Biochemist: The target is an acyltransferase from Morganellaceae: MYFLKIFRTLFSFLSTLFYTVIFFPRIKINPLRSRFIGTVSIQRGQLCIGNGFIGRSGLFINIDSGIARIGNKVFINRNTSINCRQCVDIGNNTIIGENVKIYDHDHDYKAGYPKLRDQFITMPVTIGNNVWIGSNVTILKGVNIGSGSIISAGSVVFNDVPDNTIFIQKKDNQFINIYEK

The starting minibinder is: MKSPKMAFFELVAAVGKDLFPEYGEFADTLAEIVDDSDSNEEFMELLIEYLEDMSEEELEEFDDFFEEVRDMDLPELAKKYGINIKFEIQDAN

Modelled complex:
Amino acid sequence: MYFLKIFRTLFSFLSTLFYTVIFFPRIKINPLRSRFIGTVSIQRGQLCIGNGFIGRSGLFINIDSGIARIGNKVFINRNTSINCRQCVDIGNNTIIGENVKIYDHDHDYKAGYPKLRDQFITMPVTIGNNVWIGSNVTILKGVNIGSGSIISAGSVVFNDVPDNTIFIQKKDNQFINIYEK
Amino acid sequence: MKSPKMAFFELVAAVGKDLFPEYGEFADTLAEIVDDSDSNEEFMELLIEYLEDMSEEELEEFDDFFEEVRDMDLPELAKKYGINIKFEIQDAN
Repeated sequence: MYFLKIFRTLFSFLSTLFYTVIFFPRIKINPLRSRFIGTVSIQRGQLCIGNGFIGRSGLFINIDSGIARIGNKVFINRNTSINCRQCVDIGNNTIIGENVKIYDHDHDYKAGYPKLRDQFITMPVTIGNNVWIGSNVTILKGVNIGSGSIISAGSVVFNDVPDNTIFIQKKDNQFINIYEK
Repeated sequence: MKSPKMAFFELVAAVGKDLFPEYGEFADTLAEIVDDSDSNEEFMELLIEYLEDMSEEELEEFDDFFEEVRDMDLPELAKKYGINIKFEIQDAN
């Protein structure tokens, strides 16, 4: 097990260094202090990552525009994605579970069919300090998750969560025809 | 008094020890981290160190443990174990 951990650490360093070089100067990270295994794609904008960051395999950070900021001592589990068009802020000492999806945008459904592909509504996402986000959580545009909070696994978060709050979601199905007025 | 987050993990540990013996090692470690922590920041730092050392298989098992606990009536169990937690339940619909 220690042998596999050493390889994971080395590979994470090389992965991080590679993306830092490829996207210079749009990625601000110290590869000696912060590491991830995954994919970064930046069209326009910046990625800022503090020290002590650990991103496990399959992490996907896609910045079409704007800024994604990740604080110090953040752990992001496997297959989680950050999808940024305006601003995604993640505070210090925050743990994000496996297969989490973070979006600060959505398609503008009122723009009509041809423009739907090219039109987005963006609203910043903020995740505070000392937050625990459970696995398979989706965080939608404009959400502010207060510091010290827990988001229960499997939640779809579309409202703000106060500080120091345990968020548990109950779900009922509703069906609304998108062509009705 | 423990923070709501640390009390939540105390509950998860109690549930694990009592109802899910296959996750007993995770439960024992979580309880230990709660007991050793004096602040949310310290708790999160210790928890991150624990997660960092896990293999991919251990991370998957740890996530499975939390999914099992998620499906339970946590407010009722908190009463049973005498753990003082205030839950904020919000409808998704």

All structures and outcomes here are model predictions, untested by experiment.

What happens with F9Y and L51K in the binder?

Structural biologist: Predicted binding is much weaker. F9 originally rests against target W132 and I150, and L51 against target F75 and I95. The mutant cannot be placed reliably, so its contacts are unknown. Adding a hydroxyl and a charge to these greasy patches is probably costly.

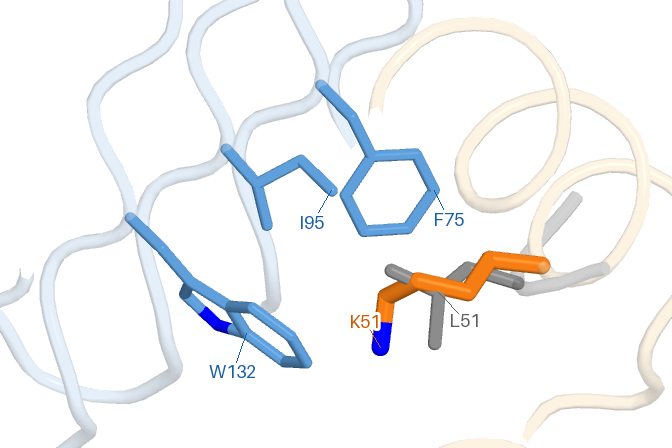
Binder L51K near target F75, I95 and W132, with the old side chain gray, the new one orange and target residues blue. Only one of the repeated predictions is pictured each time, with dashes for its possible hydrogen bonds; a bond that most other predictions lack is treated as absent in the text.

Biochemist: How about E56A, E60D, K86I and D91L together?

Structural biologist: Predicted affinity decreases. Binder position 56 gives up its salt bridges to target R56 and R78. D60 picks up R78 but sits near the like charge of target E98, while positions 86 and 91 remain peripheral. Losing the acid at 56 is a plausible cause.

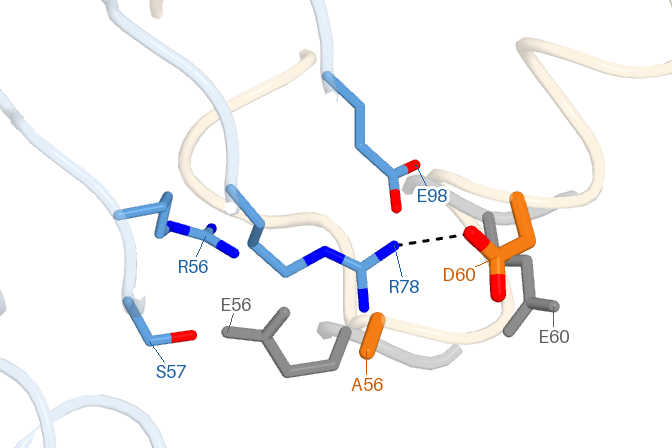
Binder E56A and E60D near target R56, R78 and E98.

Biochemist: And E41V with L47F?

Structural biologist: The pair is predicted to weaken binding. Position 41 only grazes the target either way. Binder L47 touches target I95 and W132, but phenylalanine keeps only I95, and binder F62 also loses W132. The ring may fit this spot poorly.

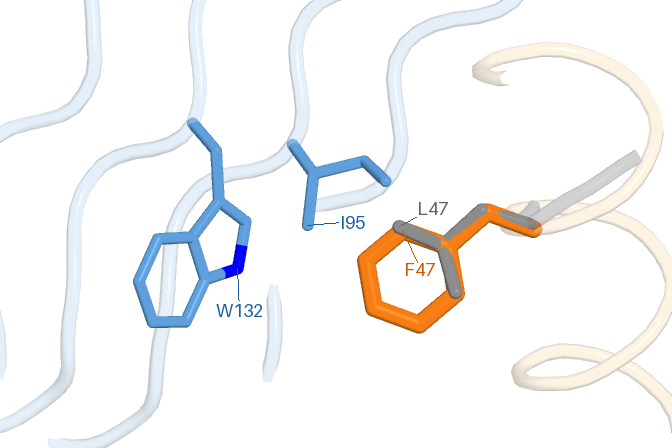
Binder L47F beside target I95 and W132.

Biochemist: What about D91L and A92Y in the binder's strand?

Structural biologist: Predicted affinity is essentially unchanged. L91 leans on target K170, while Y92 adds contact with target F158 and a backbone hydrogen bond to D172. Binder K5 and N93 lose hydrogen bonds, perhaps offsetting those gains.

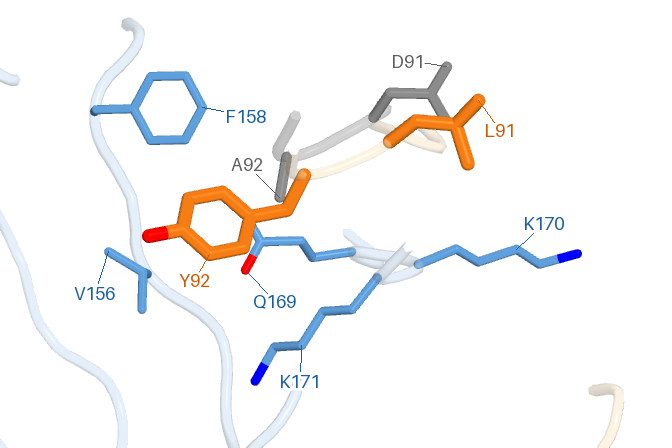
Binder D91L and A92Y near target F158, Q169, K170 and K171.

Biochemist: What do E56D and E88L do?

Structural biologist: Predicted binding is stronger, and this mutant becomes the baseline. The shorter D56 keeps the salt bridge to target R56 and still touches R78, though without that bridge. L88 retains target T165 and I166, adding contact with F167 and a backbone hydrogen bond to I168. Better strand pairing may help, but the substitutions' effects cannot be separated.

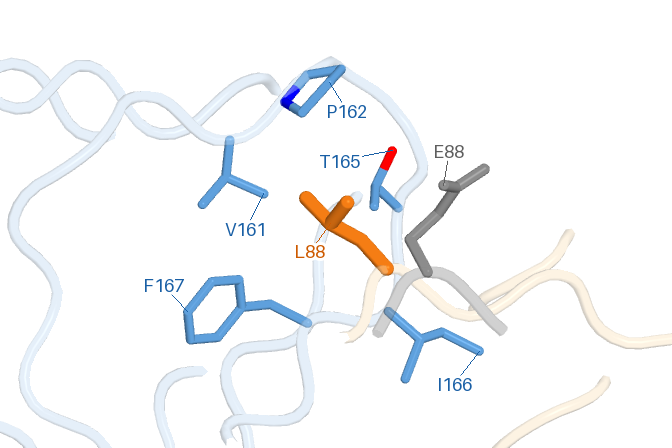
Binder E88L near target T165, I166 and F167.

Biochemist: Now L59N with L74Y?

Structural biologist: Predicted affinity falls. Binder L59 lies against target R56 and F75, whereas asparagine merely brushes R56 and N77. Position 74 touches target I168 with either side chain, so lost hydrophobic contact at 59 seems the likelier cause.

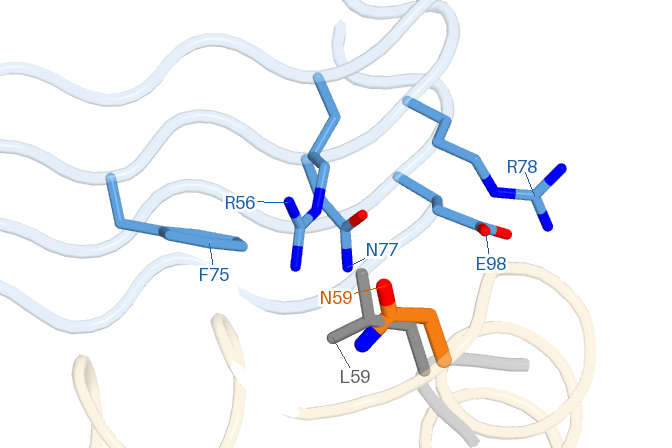
Binder L59N near target R56, F75 and N77.

Biochemist: What follows from F8M and P75L?

Structural biologist: They are predicted to weaken binding greatly. Binder M8 still meets target I150 and I166, and position 75 makes no lasting contact before or after. Binder L74 and F87 lose target I168, hinting at a shift within the binder, but the contacts hardly explain so large a drop.

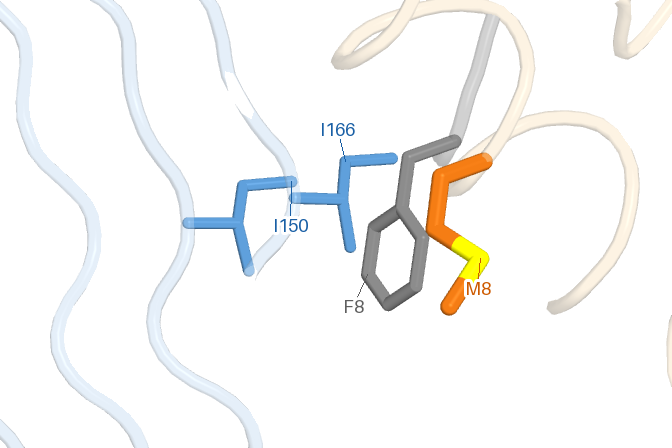
Binder F8M beside target I150 and I166.

Biochemist: How does L59F with Q90M fare?

Structural biologist: Predicted binding is far weaker. Binder F59 leaves target R56 and F75 for the polar N77 and E98. M90 preserves the backbone pairing and F167 contact, and adds target N159. As with asparagine at 59, contact with F75 disappears, which may matter more than the gains.

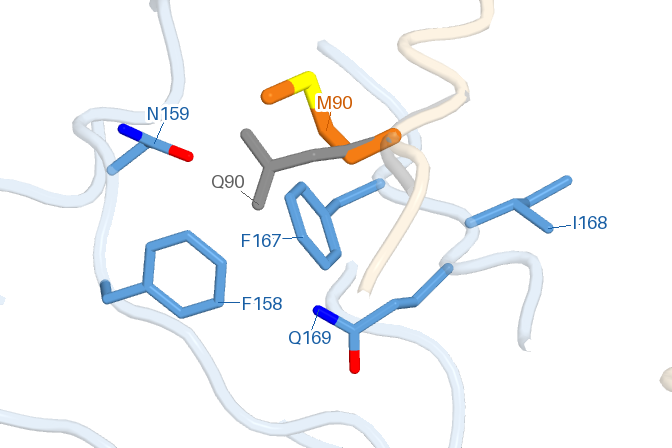
Binder Q90M near target N159, F167 and I168.

Biochemist: And L47D with E60W?

Structural biologist: Predicted affinity drops sharply, with no dependable model of the complex. Binder E60 only skims target R78 in the baseline, but L47 sits against target I95 and W132, where burying a carboxylate would probably be expensive.

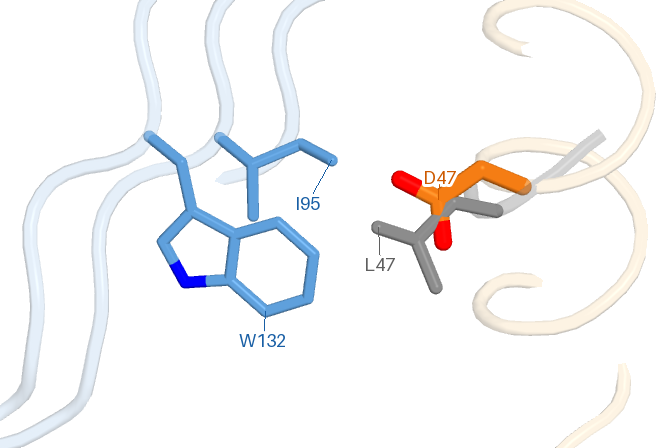
Binder L47D beside target I95 and W132.

Biochemist: What about S55F and F87H?

Structural biologist: Predicted binding is weaker. Binder position 55, previously marginal, now reaches target M1, L4 and K5. However, the more polar H87 loses phenylalanine's contacts with target I166 and I168, and binder L47 and F62 lose W132. The new patch apparently cannot compensate.

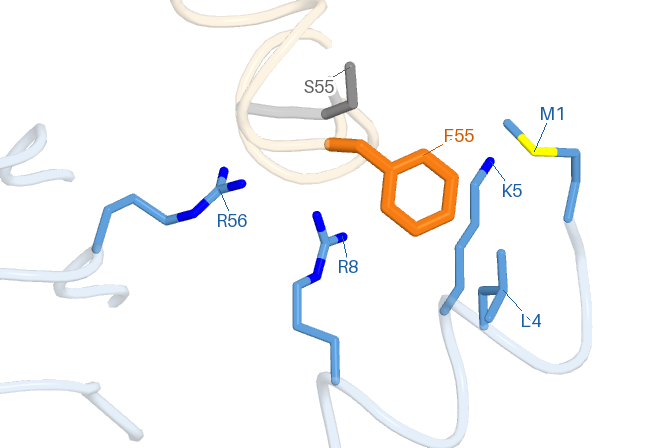
Binder S55F near target M1, L4 and K5.

Biochemist: How about E52Q with A92G?

Structural biologist: Predicted affinity stays about the same. Binder Q52 keeps its backbone hydrogen bond to target R8 and contact with I54, and adds F75. G92 loses contact with target Q169 and K171 but still pairs with K170, suggesting the backbone matters most there.

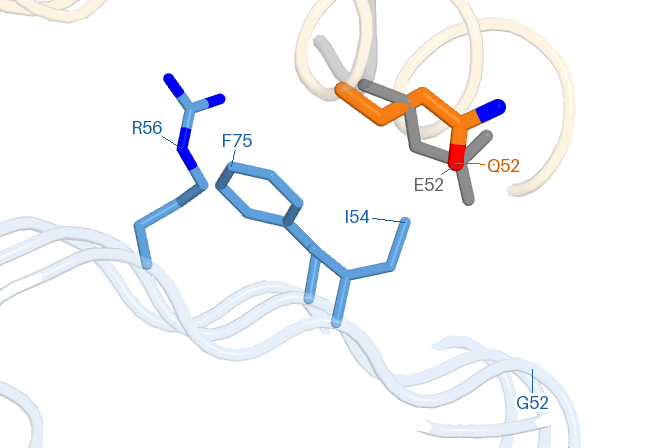
Binder E52Q near target I54 and F75.

Biochemist: And E41Q with E52D?

Structural biologist: Predicted affinity increases, so both substitutions join the baseline. Binder D52 retains target R8 and I54 and gains a salt bridge to R35. Position 41 stays marginal, while binder E45 gains a hydrogen bond to target N93. The shorter acid may be better placed for this basic patch.

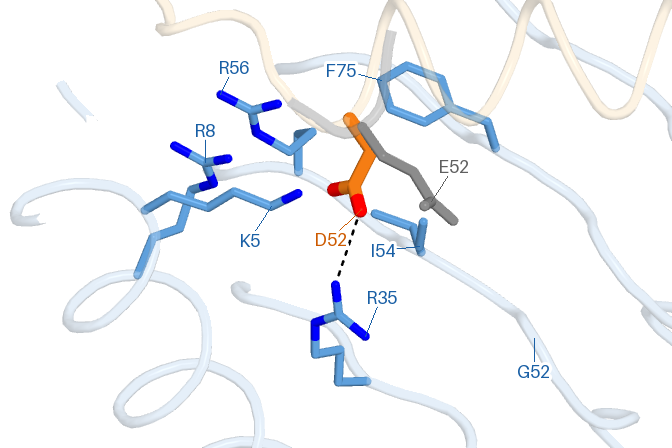
Binder E52D near target R8, R35 and I54.

Biochemist: What happens with N40L and E45Y?

Structural biologist: Predicted binding becomes much weaker. Binder position 40 touches target N130 either way. Y45 still lies against target K73, but loses the salt bridge to it and the hydrogen bond to target N93. That lysine probably needs an acidic partner.

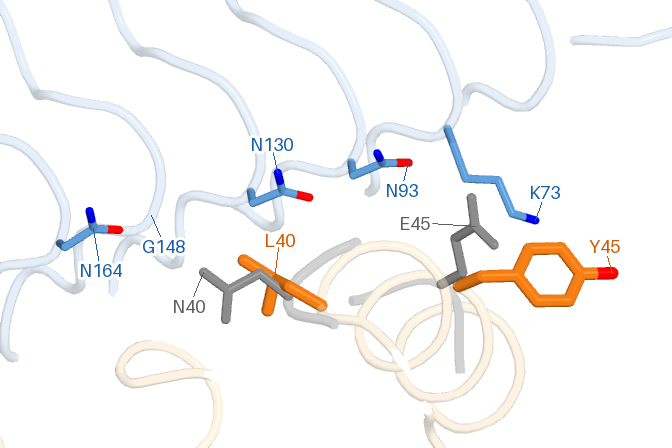
Binder N40L and E45Y near target K73, N93 and N130.

Biochemist: What about D56L with N93D?

Structural biologist: These are predicted to weaken binding severely. Binder L56 forfeits the salt bridge to target R56, the hydrogen bond to S57 and close contact with R78, echoing the alanine mutant. Binder D93 also disengages from target D172, possibly through charge repulsion.

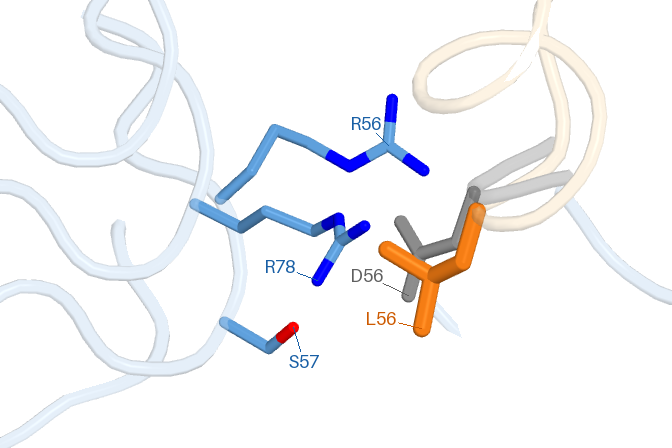
Binder D56L near target R56, S57 and R78.

Biochemist: How do K5Q and A92V compare with the baseline?

Structural biologist: They are predicted to strengthen binding, and both carry forward. Binder Q5 keeps a hydrogen bond to the backbone of target N130 and trades the one to G148 for S149. V92 loses target K171 but adds backbone pairing with D172. The tyrosine mutant makes that bond too without a net gain, so it may not be the explanation.

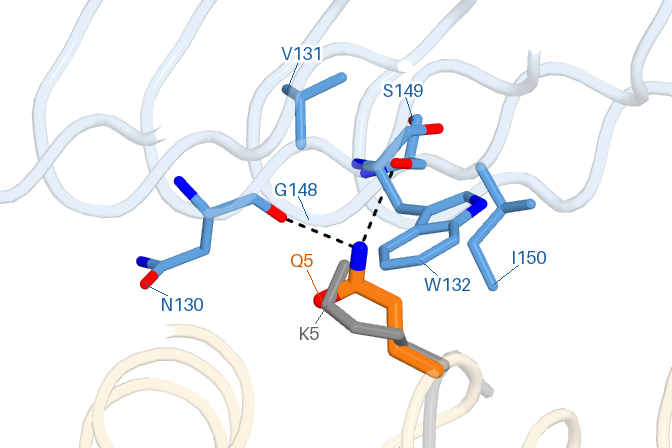
Binder K5Q near target N130, G148, S149 and I150.

Biochemist: And P4D, E67N, R70S and M72L?

Structural biologist: Predicted binding is stronger, making this the new baseline. Binder N67 hydrogen-bonds to target S135, where glutamate only grazed N136. S70 gives up arginine's contact with target A153, position 4 remains peripheral, and 72 has no stable contact either way. The new bond may contribute, but no substitution is isolated.

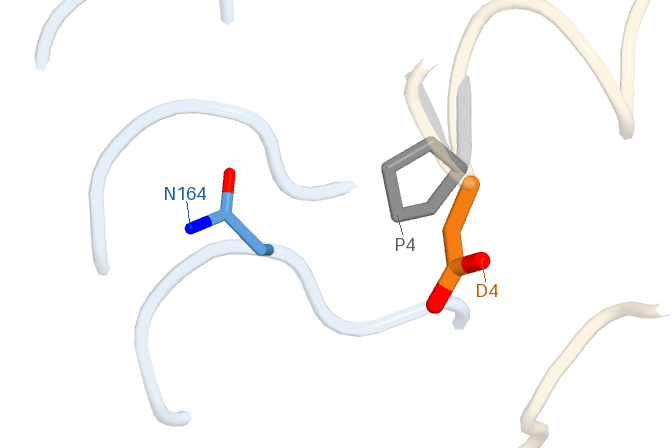
Binder P4D near target N164.

Biochemist: Which design is best overall?

Structural biologist: That mutant, with a confidently modelled interface and far stronger predicted binding than the start. It carries P4D, K5Q, E41Q, E52D, E56D, E67N, R70S, M72L, E88L and A92V: MKSDQMAFFELVAAVGKDLFPEYGEFADTLAEIVDDSDSNQEFMELLIEYLDDMSDEELEEFDDFFNEVSDLDLPELAKKYGINIKFLIQDVN

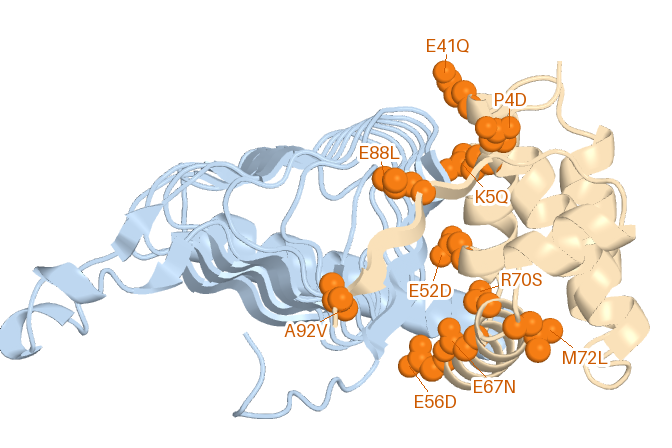
The final complex, with the target pale blue, the binder pale orange and side chains differing from the start as orange spheres.

Biochemist: What does this target want from a binder?

Structural biologist: The predictions favor hydrophobic cover for target F75, I95, W132, I150, I166 and I168, supplied by binder phenylalanines at 8, 9 and 87 and leucines at 47, 51 and 59. They favor acids facing the target's basic residues: binder E45 at K73, D52 at R35 and D56 at R56. Binder Q5 and N67 provide neutral hydrogen-bonding partners, and the strand from L88 to V92 pairs with the backbone of target I166, I168 and K170, tolerating varied side chains at 92.

Since the substitutions come in groups, individual roles remain inferences. Still, the predictions argue against polar or charged residues on the hydrophobic patches, phenylalanine at binder 47 or 59, and removing the acids at 45 and 56.